# A nanobody against a polymerase beta nucleotidyltransferase domain

The starting design was a 119-residue nanobody set against a largely hydrophobic patch on a polymerase beta nucleotidyltransferase domain-containing protein from Pseudomonadota. All structures and binding outcomes here were computed rather than measured.

Target: MRALTITNEELAIVKQILQTHIPNLEVWAFGSRVKGNAKPYSDLDLAVITKEPLSLQTHADLVDAFSESDLPWKVDIVDWALLTENFKHVVQSQYMVVQSRK

Starting nanobody: QVQLQESGGGLVQAGGSLRLSCAASGSFSIIYMFGWYRQAPGKLRELVAAIFYSGLKYYADSVKGRFTISRDNAKNTVYLQMNSLKAEDTAVYYCNAIVLYGGDGSEYWGQGTQVTVSS

Co-folded model of the target and the binder:
């Protein structure tokens, strides 16, 4: 992946988890792995592009799935509908689409 | 309703440190995220740092490595440890929070605390 500093194998794991739990939602990567200043153990930061917040169960299922995966770093998930406008601008300044909305 | 109260501002020499606090009070389920913003006279308010309930942290490039955000969920309080302060850090610092009520978020602001860094 051009700007996302993770391996193709790692990205496949991320996409499989997202497709399993939130197949119809767009997901963006942001933060250090998109900016190109990630350390080997830096988190992968994901924003789920919601109009209404994810249910507590869906959020917990995502967190559990990433925690139980073989990924070598933590995946942080933020919910777009709950972000401030200023933080939305932070994400929008530099991101990559990991999953497109259907 | 939720109230946010900042404290810890003041006058400090360049190179010095300050610790800001912001306590949330009122009726709420969870504080999803806290943010620290700052605004110098004649300038737009800018996001300085944020911390989510999950522990995810964000820092603006201008403060990264010098400022540390943390939260105490038991006290519903967010902190900003500001080290190696520069004249450019002089501003009113505002606490901000997104508070959850049954799945929906509401945004709240504090009144601000002045930080002045002298050379």
């Amino acid at each position: 992946m051009r700007a996302l500093t993770i391996t193709n194998e790692e990205l496949a794991i991320v996409k499989q988890i997202l497709q399993t739990h939130i197949p119809n939602l767009e997901v963006w990567a942001f933060g250090s792995r998109v900016k190109g200043n990630a350390k080997p153990y830096s988190d992968l930061d994901l924003a789920v592009i919601t109009k209404e917040p994810l249910s507590l169960q869906t959020h917990a299922d995502l967190v559990d799935a990433f925690s139980e995966s073989d990924l070598p770093w933590k995946v942080d998930i933020v919910d777009w509908a709950l972000l401030t406008e200023n933080f939305k601008h932070v994400v929008q300044s530099q991101y990559m689409v990991v999953q497109s909305r259907k | 309703q939720v109230q946010l109260q900042e404290s810890g501002g003041g006058l400090v020499q360049a190179g010095g440190s300050l610790r800001l606090s912001c306590a949330a009070s009122g009726s709420f389920s969870i504080i999803y995220m806290f943010g620290w913003y700052r605004q110098a006279p004649g300038k737009l308010r800018e996001l300085v740092a944020a911390i989510f309930y999950s522990g995810l942290k964000y820092y603006a490039d201008s403060v990264k490595g010098r400022f540390t955000i943390s939260r105490d969920n038991a006290k519903n309080t967010v902190y900003l440890q500001m080290n190696s302060l520069k004249a450019e850090d002089t501003a009113v610092y505002y606490c901000n929070a997104i508070v959850l009520y049954g799945g929906d978020g509401s945004e709240y602001w504090g009144q601000g605390t002045q930080v002045t860094v002298s050379s």

Numbering is sequential along each chain rather than by antibody convention. From CDR1, Tyr32 hydrogen-bonded to the target's Asp79 backbone, while Met33 lay against its Thr84 and Phe87. CDR2 covered a target strand at Asp76 and Val78 and a helix at Phe87 and Val90. CDR3 met the target loop at Leu82 and Thr84, and framework residues Tyr37 and Leu47 reached the target's Asn86. Each trial altered the template, meaning the best design so far.

## Trial 1: G103D and G105R

Both CDR3 glycines grazed the target's Leu82, and Gly103 also brushed its Pro53. The variant was predicted to bind better and became the template. Arg105 lay against Leu82 and hydrogen-bonded to the target backbone at Leu82 and Leu83, while Asp103 had no lasting contact. The new bonds probably helped, despite the binder's Lys64 now sitting near the target's like-charged Lys35, though the changes were not separated.

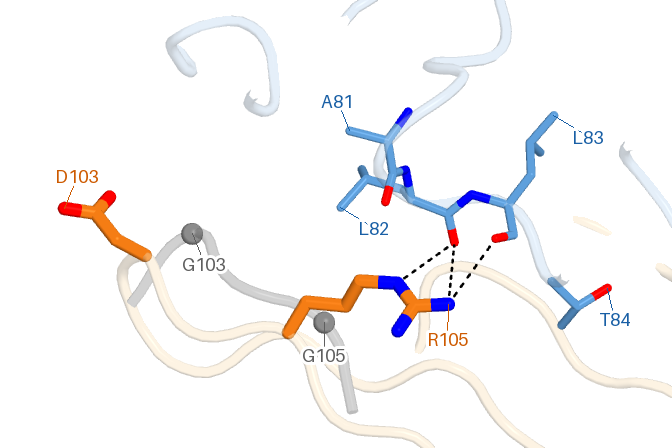
G105R and G103D by target residues Ala81 to Thr84, with old side chains gray, new ones orange and target residues blue. Throughout, dashed lines are the polar contacts of just the one model drawn; the text counts only contacts that most of the models share.

## Trial 2: D104Y and R105S

Asp104 had no regular partner, whereas Arg105 held the target's Leu82 and Leu83 backbone. A far weaker binder was expected. Tyr104 found no partner either, and Ser105 only skimmed Leu82, probably being too short to replace arginine's hydrogen bonds.

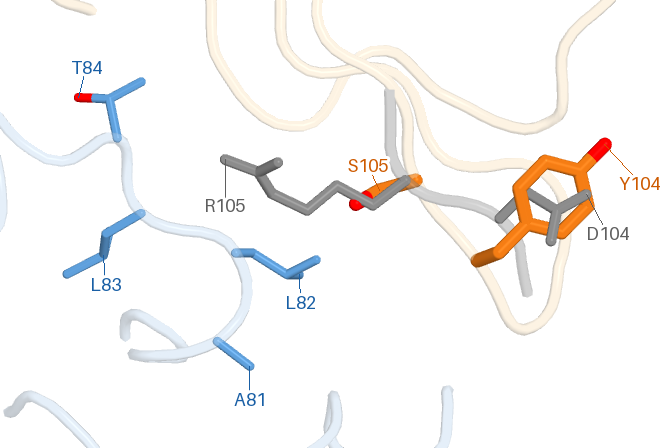
R105S and D104Y beside target Leu82 and Leu83.

## Trial 3: F52M, L100D and R105Y

Phe52 sat among the target's Val78, Leu83 and Phe87, while Leu100 and Arg105 flanked its Leu82. Predicted binding was much worse, and the nanobody could not be placed reliably. Losing a ring, putting charge beside a leucine and removing the arginine could each have contributed.

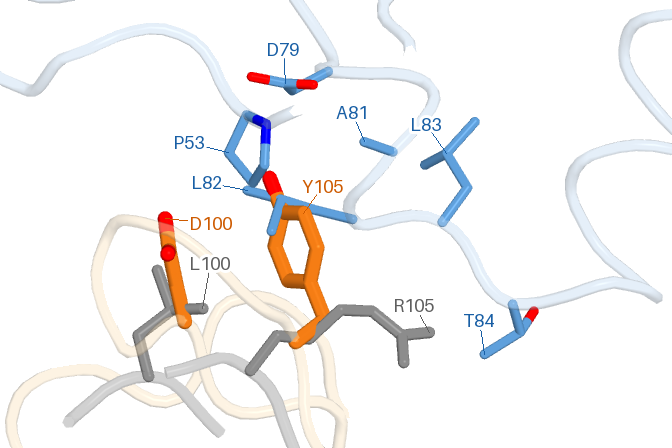
R105Y and L100D, laid onto the template's pose, near target Asp79 and Leu82.

## Trial 4: Y32M, I98L and R105Y

Tyr32 and Arg105 both bonded to target backbone, and Ile98 rested on the target's Thr84. This variant was expected to be far weaker. Its position was uncertain, perhaps because methionine cannot donate Tyr32's hydrogen bond and the arginine was also gone.

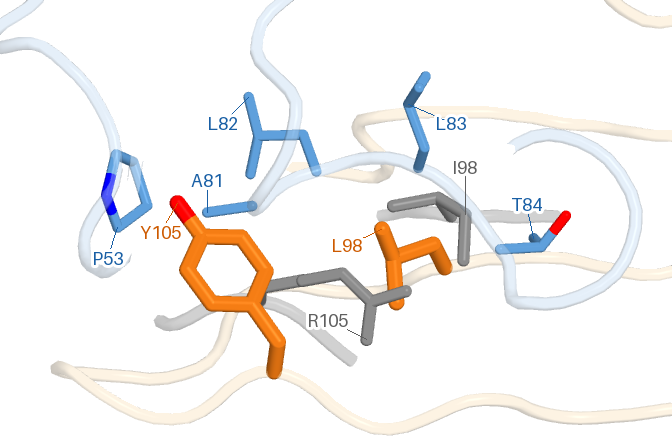
R105Y and I98L near target Leu82, Leu83 and Thr84.

## Trial 5: L100I, Y101D and R105S

Leu100 and Arg105 touched the target's Leu82, while Tyr101 had no stable contact. The combination was predicted to bind much worse. Ile100 kept the Leu82 contact and Asp101 remained unengaged, so suspicion fell on Ser105, which again lacked the backbone bonds.

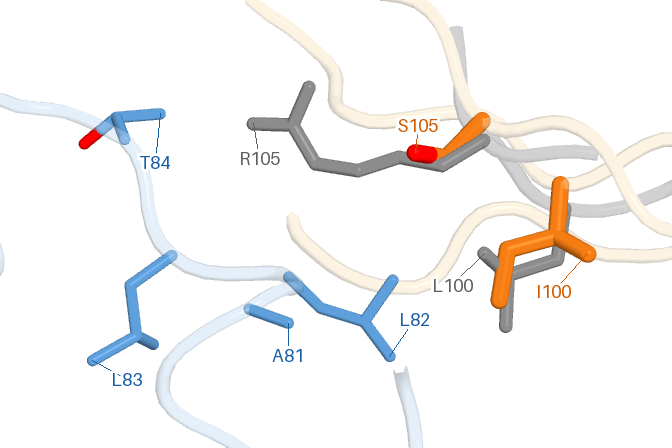
L100I and R105S around target Leu82.

## Trial 6: F52W and Y58R

These CDR2 rings shared the target's Phe87, with Tyr58 also reaching its Val90. Predicted binding fell sharply, and no dependable pose emerged. Tryptophan may have been too bulky, or arginine too polar for this greasy surface.

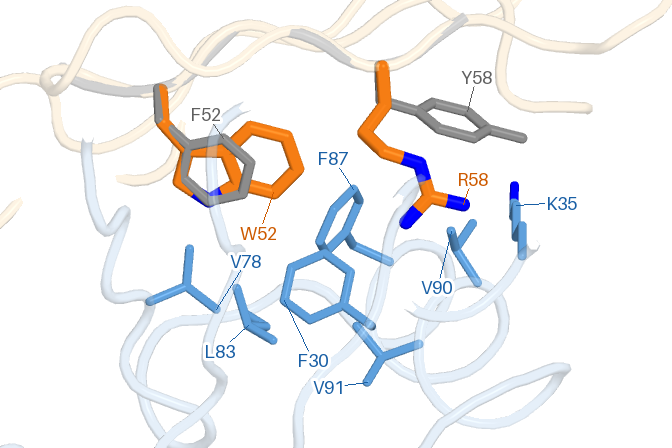
F52W and Y58R, laid onto the template's pose, near target Val78, Phe87 and Val90.

## Trial 7: S54T, L56F and V99T

Ser54 made a backbone hydrogen bond with the target's Lys74, Leu56 touched its Asp76, and Val99 had no consistent partner. The result was expected to be a stronger binder, and all three changes entered the template.

Phe56 spread across the target's Phe30, Asp45, Asp76 and Val78. Thr54 lost the Lys74 bond and grazed the target's His59, while Thr99 stayed unengaged. The binder's Tyr53 gained a hydrogen bond to His59, and its Tyr37 and Leu47 regained their holds on Thr84 and Phe87, respectively. The ring's broader coverage was a plausible, though not isolated, cause.

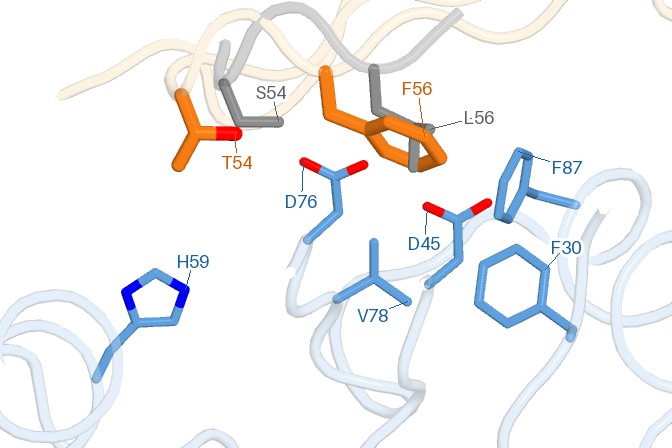
L56F and S54T with target Phe30, Asp45, His59, Asp76 and Val78.

## Trial 8: Y32F, F52L and R105S

Tyr32 and Arg105 supplied bonds to target backbone, and Phe52 covered the target's Val78, Leu83 and Phe87. The variant was predicted to bind far worse and had no well-defined placement. With polar and hydrophobic anchors altered together, the blame could not be divided.

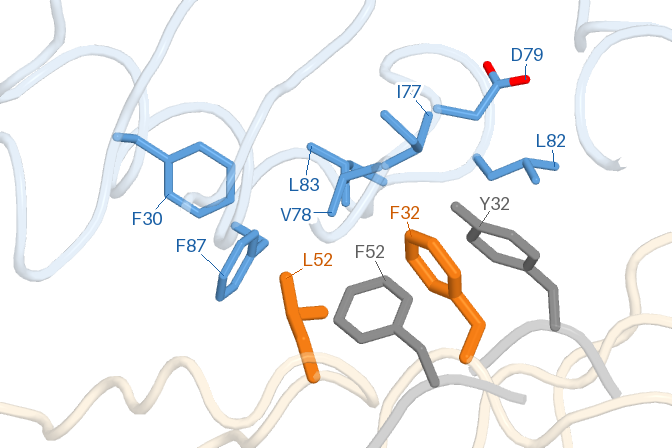
Y32F and F52L near target Val78, Asp79, Leu83 and Phe87.

## Trial 9: F56L and R105A

Phe56 spanned the target surface from Phe30 to Val78, and Arg105 gripped the Leu82 loop. A much weaker binder was expected. Leu56 kept only Phe30 and Asp76, and Ala105 merely brushed Leu82. A backbone bond gained between the binder's Thr54 and the target's Lys74 apparently could not compensate.

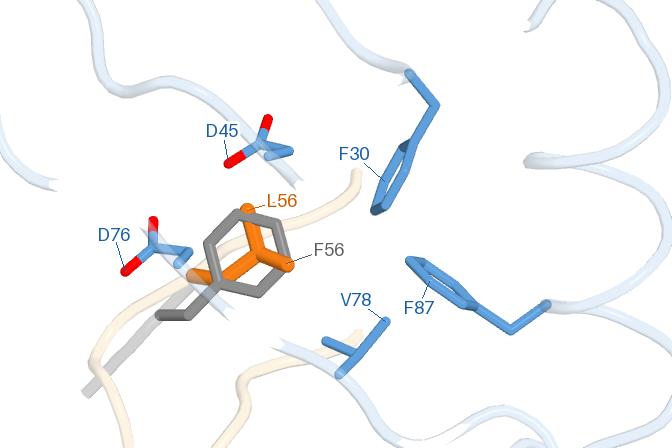
F56L against target Phe30, Asp45, Asp76 and Val78.

## Trial 10: Y58G

Tyr58 lay against the target's helical Phe87 and Val90. With glycine there, the nanobody was predicted to bind far worse and could not be positioned with confidence. The ring's cover over the helix probably mattered, though glycine may also have loosened the binder's backbone.

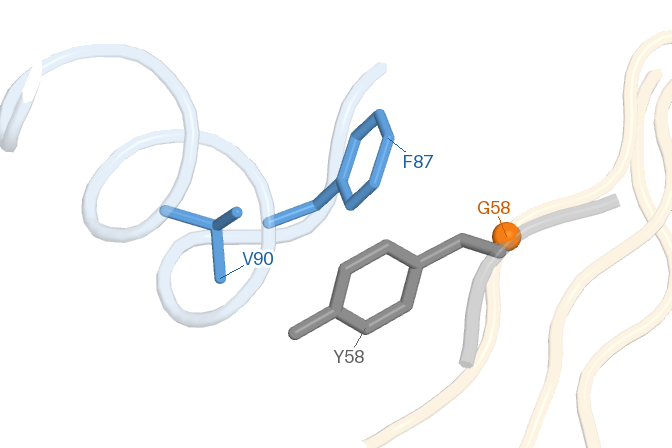
Y58G opposite target Phe87 and Val90.

## Trial 11: Y32F

This change removed only the hydroxyl of Tyr32, which bonded to the target's Asp79 backbone and leaned on its Leu82. Predicted binding was much worse, with no trustworthy pose. Since the ring remained, the hydrogen bond appeared to be a key anchor.

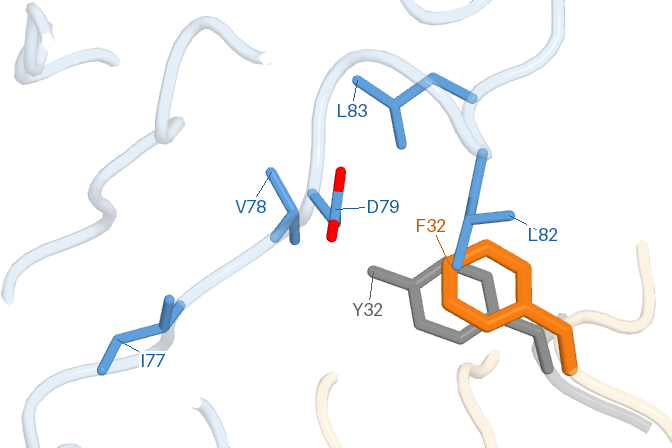
Y32F beside target Asp79 and Leu82.

## Trial 12: R105V

Arg105 both lay along the target's Leu82 and bonded to the adjacent backbone. The valine variant was expected to be weaker. It retained the hydrophobic contact but lost the hydrogen bonds, suggesting that those bonds counted. Keeping that contact may explain why the drop was milder than in the combinations with serine or alanine, although those carried other changes.

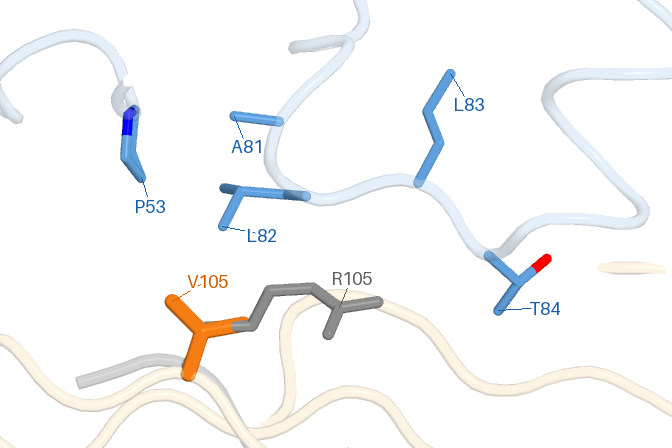
R105V at target Leu82 and Leu83.

## Trial 13: I98V

Ile98 in CDR3 rested on the target's Thr84. Shortened by one carbon, it gave a design predicted to bind better, which became the template. Val98 only lightly touched the target's Leu82 and Thr84, so the contacts did not explain the gain.

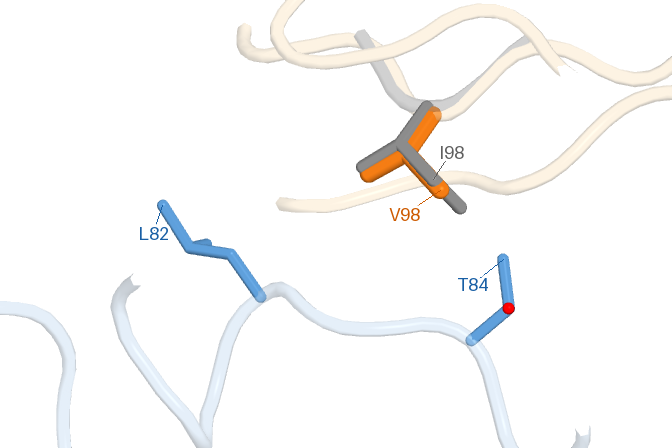
I98V near target Leu82 and Thr84.

## Trial 14: Y53I, Y58F and N96L

Tyr53 hydrogen-bonded to the target's His59, Tyr58 covered its Phe87 and Val90, and Asn96 grazed its Thr84. This set was predicted to bind worse. Phe58 preserved the helix contacts and Leu96 settled against Thr84, but Ile53 let go of His59. The binder's Met33 also lost Leu83 and Phe87, and its Leu47 lost Phe87. These losses probably outweighed the added contact.

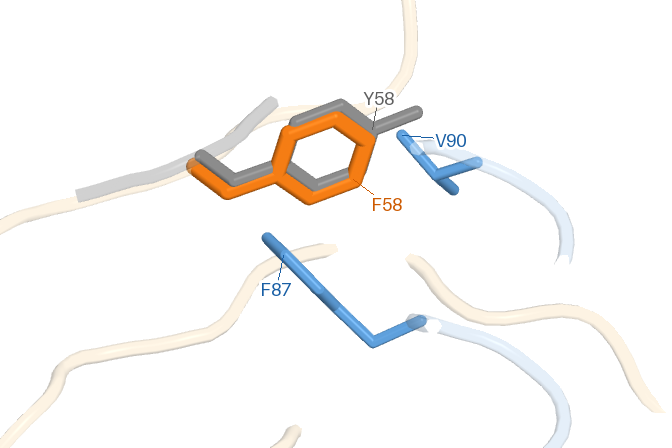
Y58F against target Phe87 and Val90.

## Trial 15: F52R and Y53N

Phe52 occupied the target's hydrophobic patch, and neighbouring Tyr53 held its His59. The variant was expected to be a far weaker binder, and its pose was unresolved. A charge would suit that patch poorly, and asparagine may have been too short for His59.

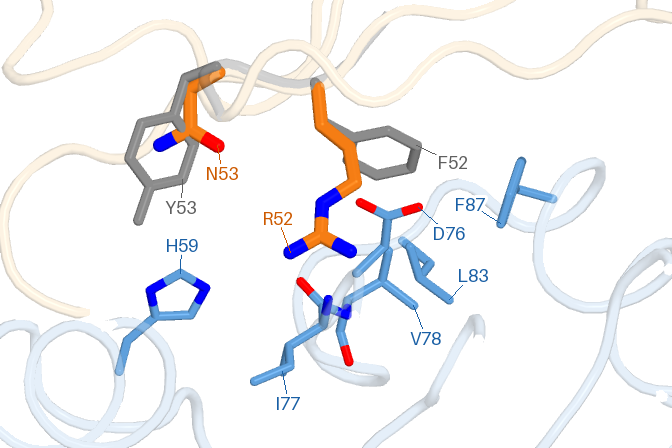
F52R and Y53N, laid onto the template's pose, near target His59, Val78 and Phe87.

## Trial 16: Y32F, Y53F and Y58I

These tyrosines met the target's Asp79 backbone, His59 and Phe87, respectively. Replacing them made predicted binding much worse and left the placement in doubt. Y32F alone had done likewise, so little could be learned about the other changes.

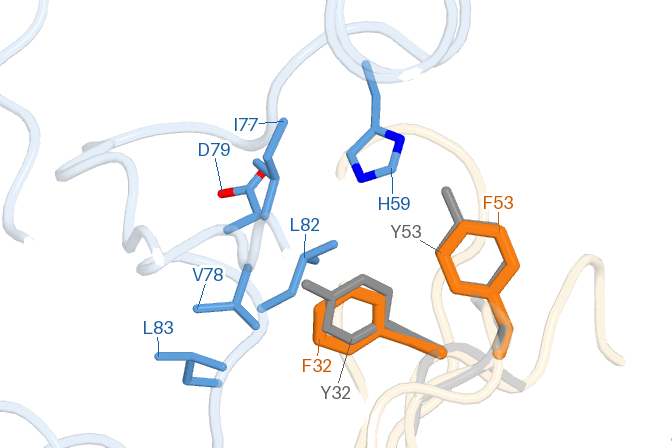
Y32F and Y53F, laid onto the template's pose, near target Asp79 and His59.

## Trial 17: F56D

Phe56 covered the target's Phe30, Asp45, Asp76 and Val78. With aspartate, the design was predicted to bind far worse. Asp56 formed a salt bridge with the target's Lys74 but sat against its like-charged Asp76 and lost the ring's other contacts. The binder's Met33 also left Phe87. Repulsion and lost coverage probably overwhelmed the salt bridge.

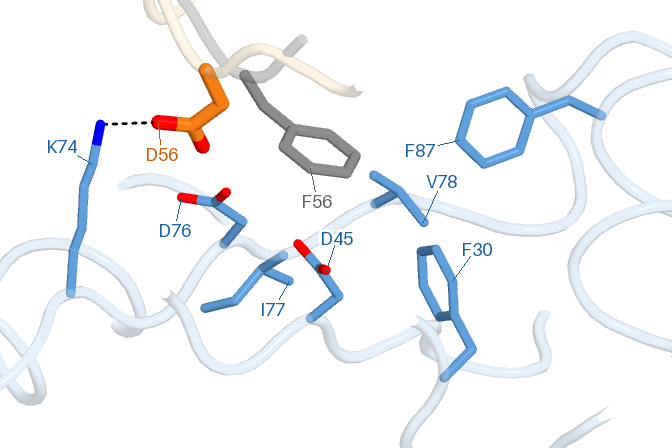
F56D among target Phe30, Asp45, Lys74 and Asp76.

## Trial 18: F56L and R105G

These changes reverted Phe56, on the target's strand surface, and Arg105, on its Leu82 loop, to the starting residues. A much weaker binder was expected. Leu56 touched only Asp76, Gly105 just skimmed Leu82, and the binder's Met33 lost the target's Phe87. This supported the pair's joint importance without separating them.

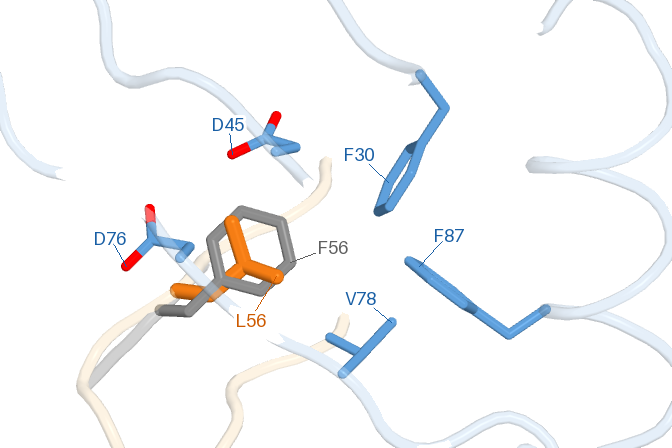
F56L with target Phe30, Asp76 and Val78.

## What this target wants from a binder

The best design came from trial 13 and carried S54T, L56F, I98V, V99T, G103D and G105R. It was predicted to bind far better than the start, with a confidently modelled interface.

Final nanobody: QVQLQESGGGLVQAGGSLRLSCAASGSFSIIYMFGWYRQAPGKLRELVAAIFYTGFKYYADSVKGRFTISRDNAKNTVYLQMNSLKAEDTAVYYCNAVTLYGDDRSEYWGQGTQVTVSS

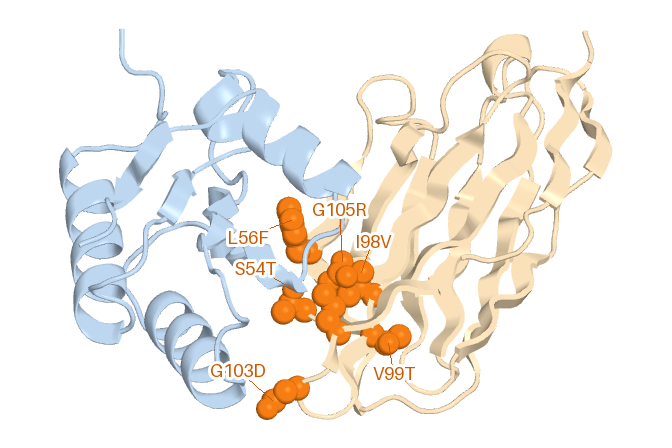
The final complex, with the target pale blue, the binder pale orange and side chains differing from the start as orange spheres.

The predictions favor a hydrophobic centre bordered by hydrogen bonds to target backbone. On the binder, position 32 needs tyrosine's hydroxyl for the target's Asp79, and position 105 favors arginine for its Leu82 and Leu83. Aromatic rings suit binder position 56, over Phe30 and Val78, and position 58, over Phe87 and Val90. Valine is preferred to isoleucine at 98, for unclear reasons.

The binder's Phe52, Tyr53 and Leu100 look worth keeping, although none was changed alone. Its Met33, Tyr37, Leu47 and Ala50 complete the surface around the target's Thr84 to Phe87 but were never varied. The predictions argue against deleting the hydroxyl at 32, shortening 105, stripping the ring from 58, or putting an acid at 56, where the target's Asp76 lies close by.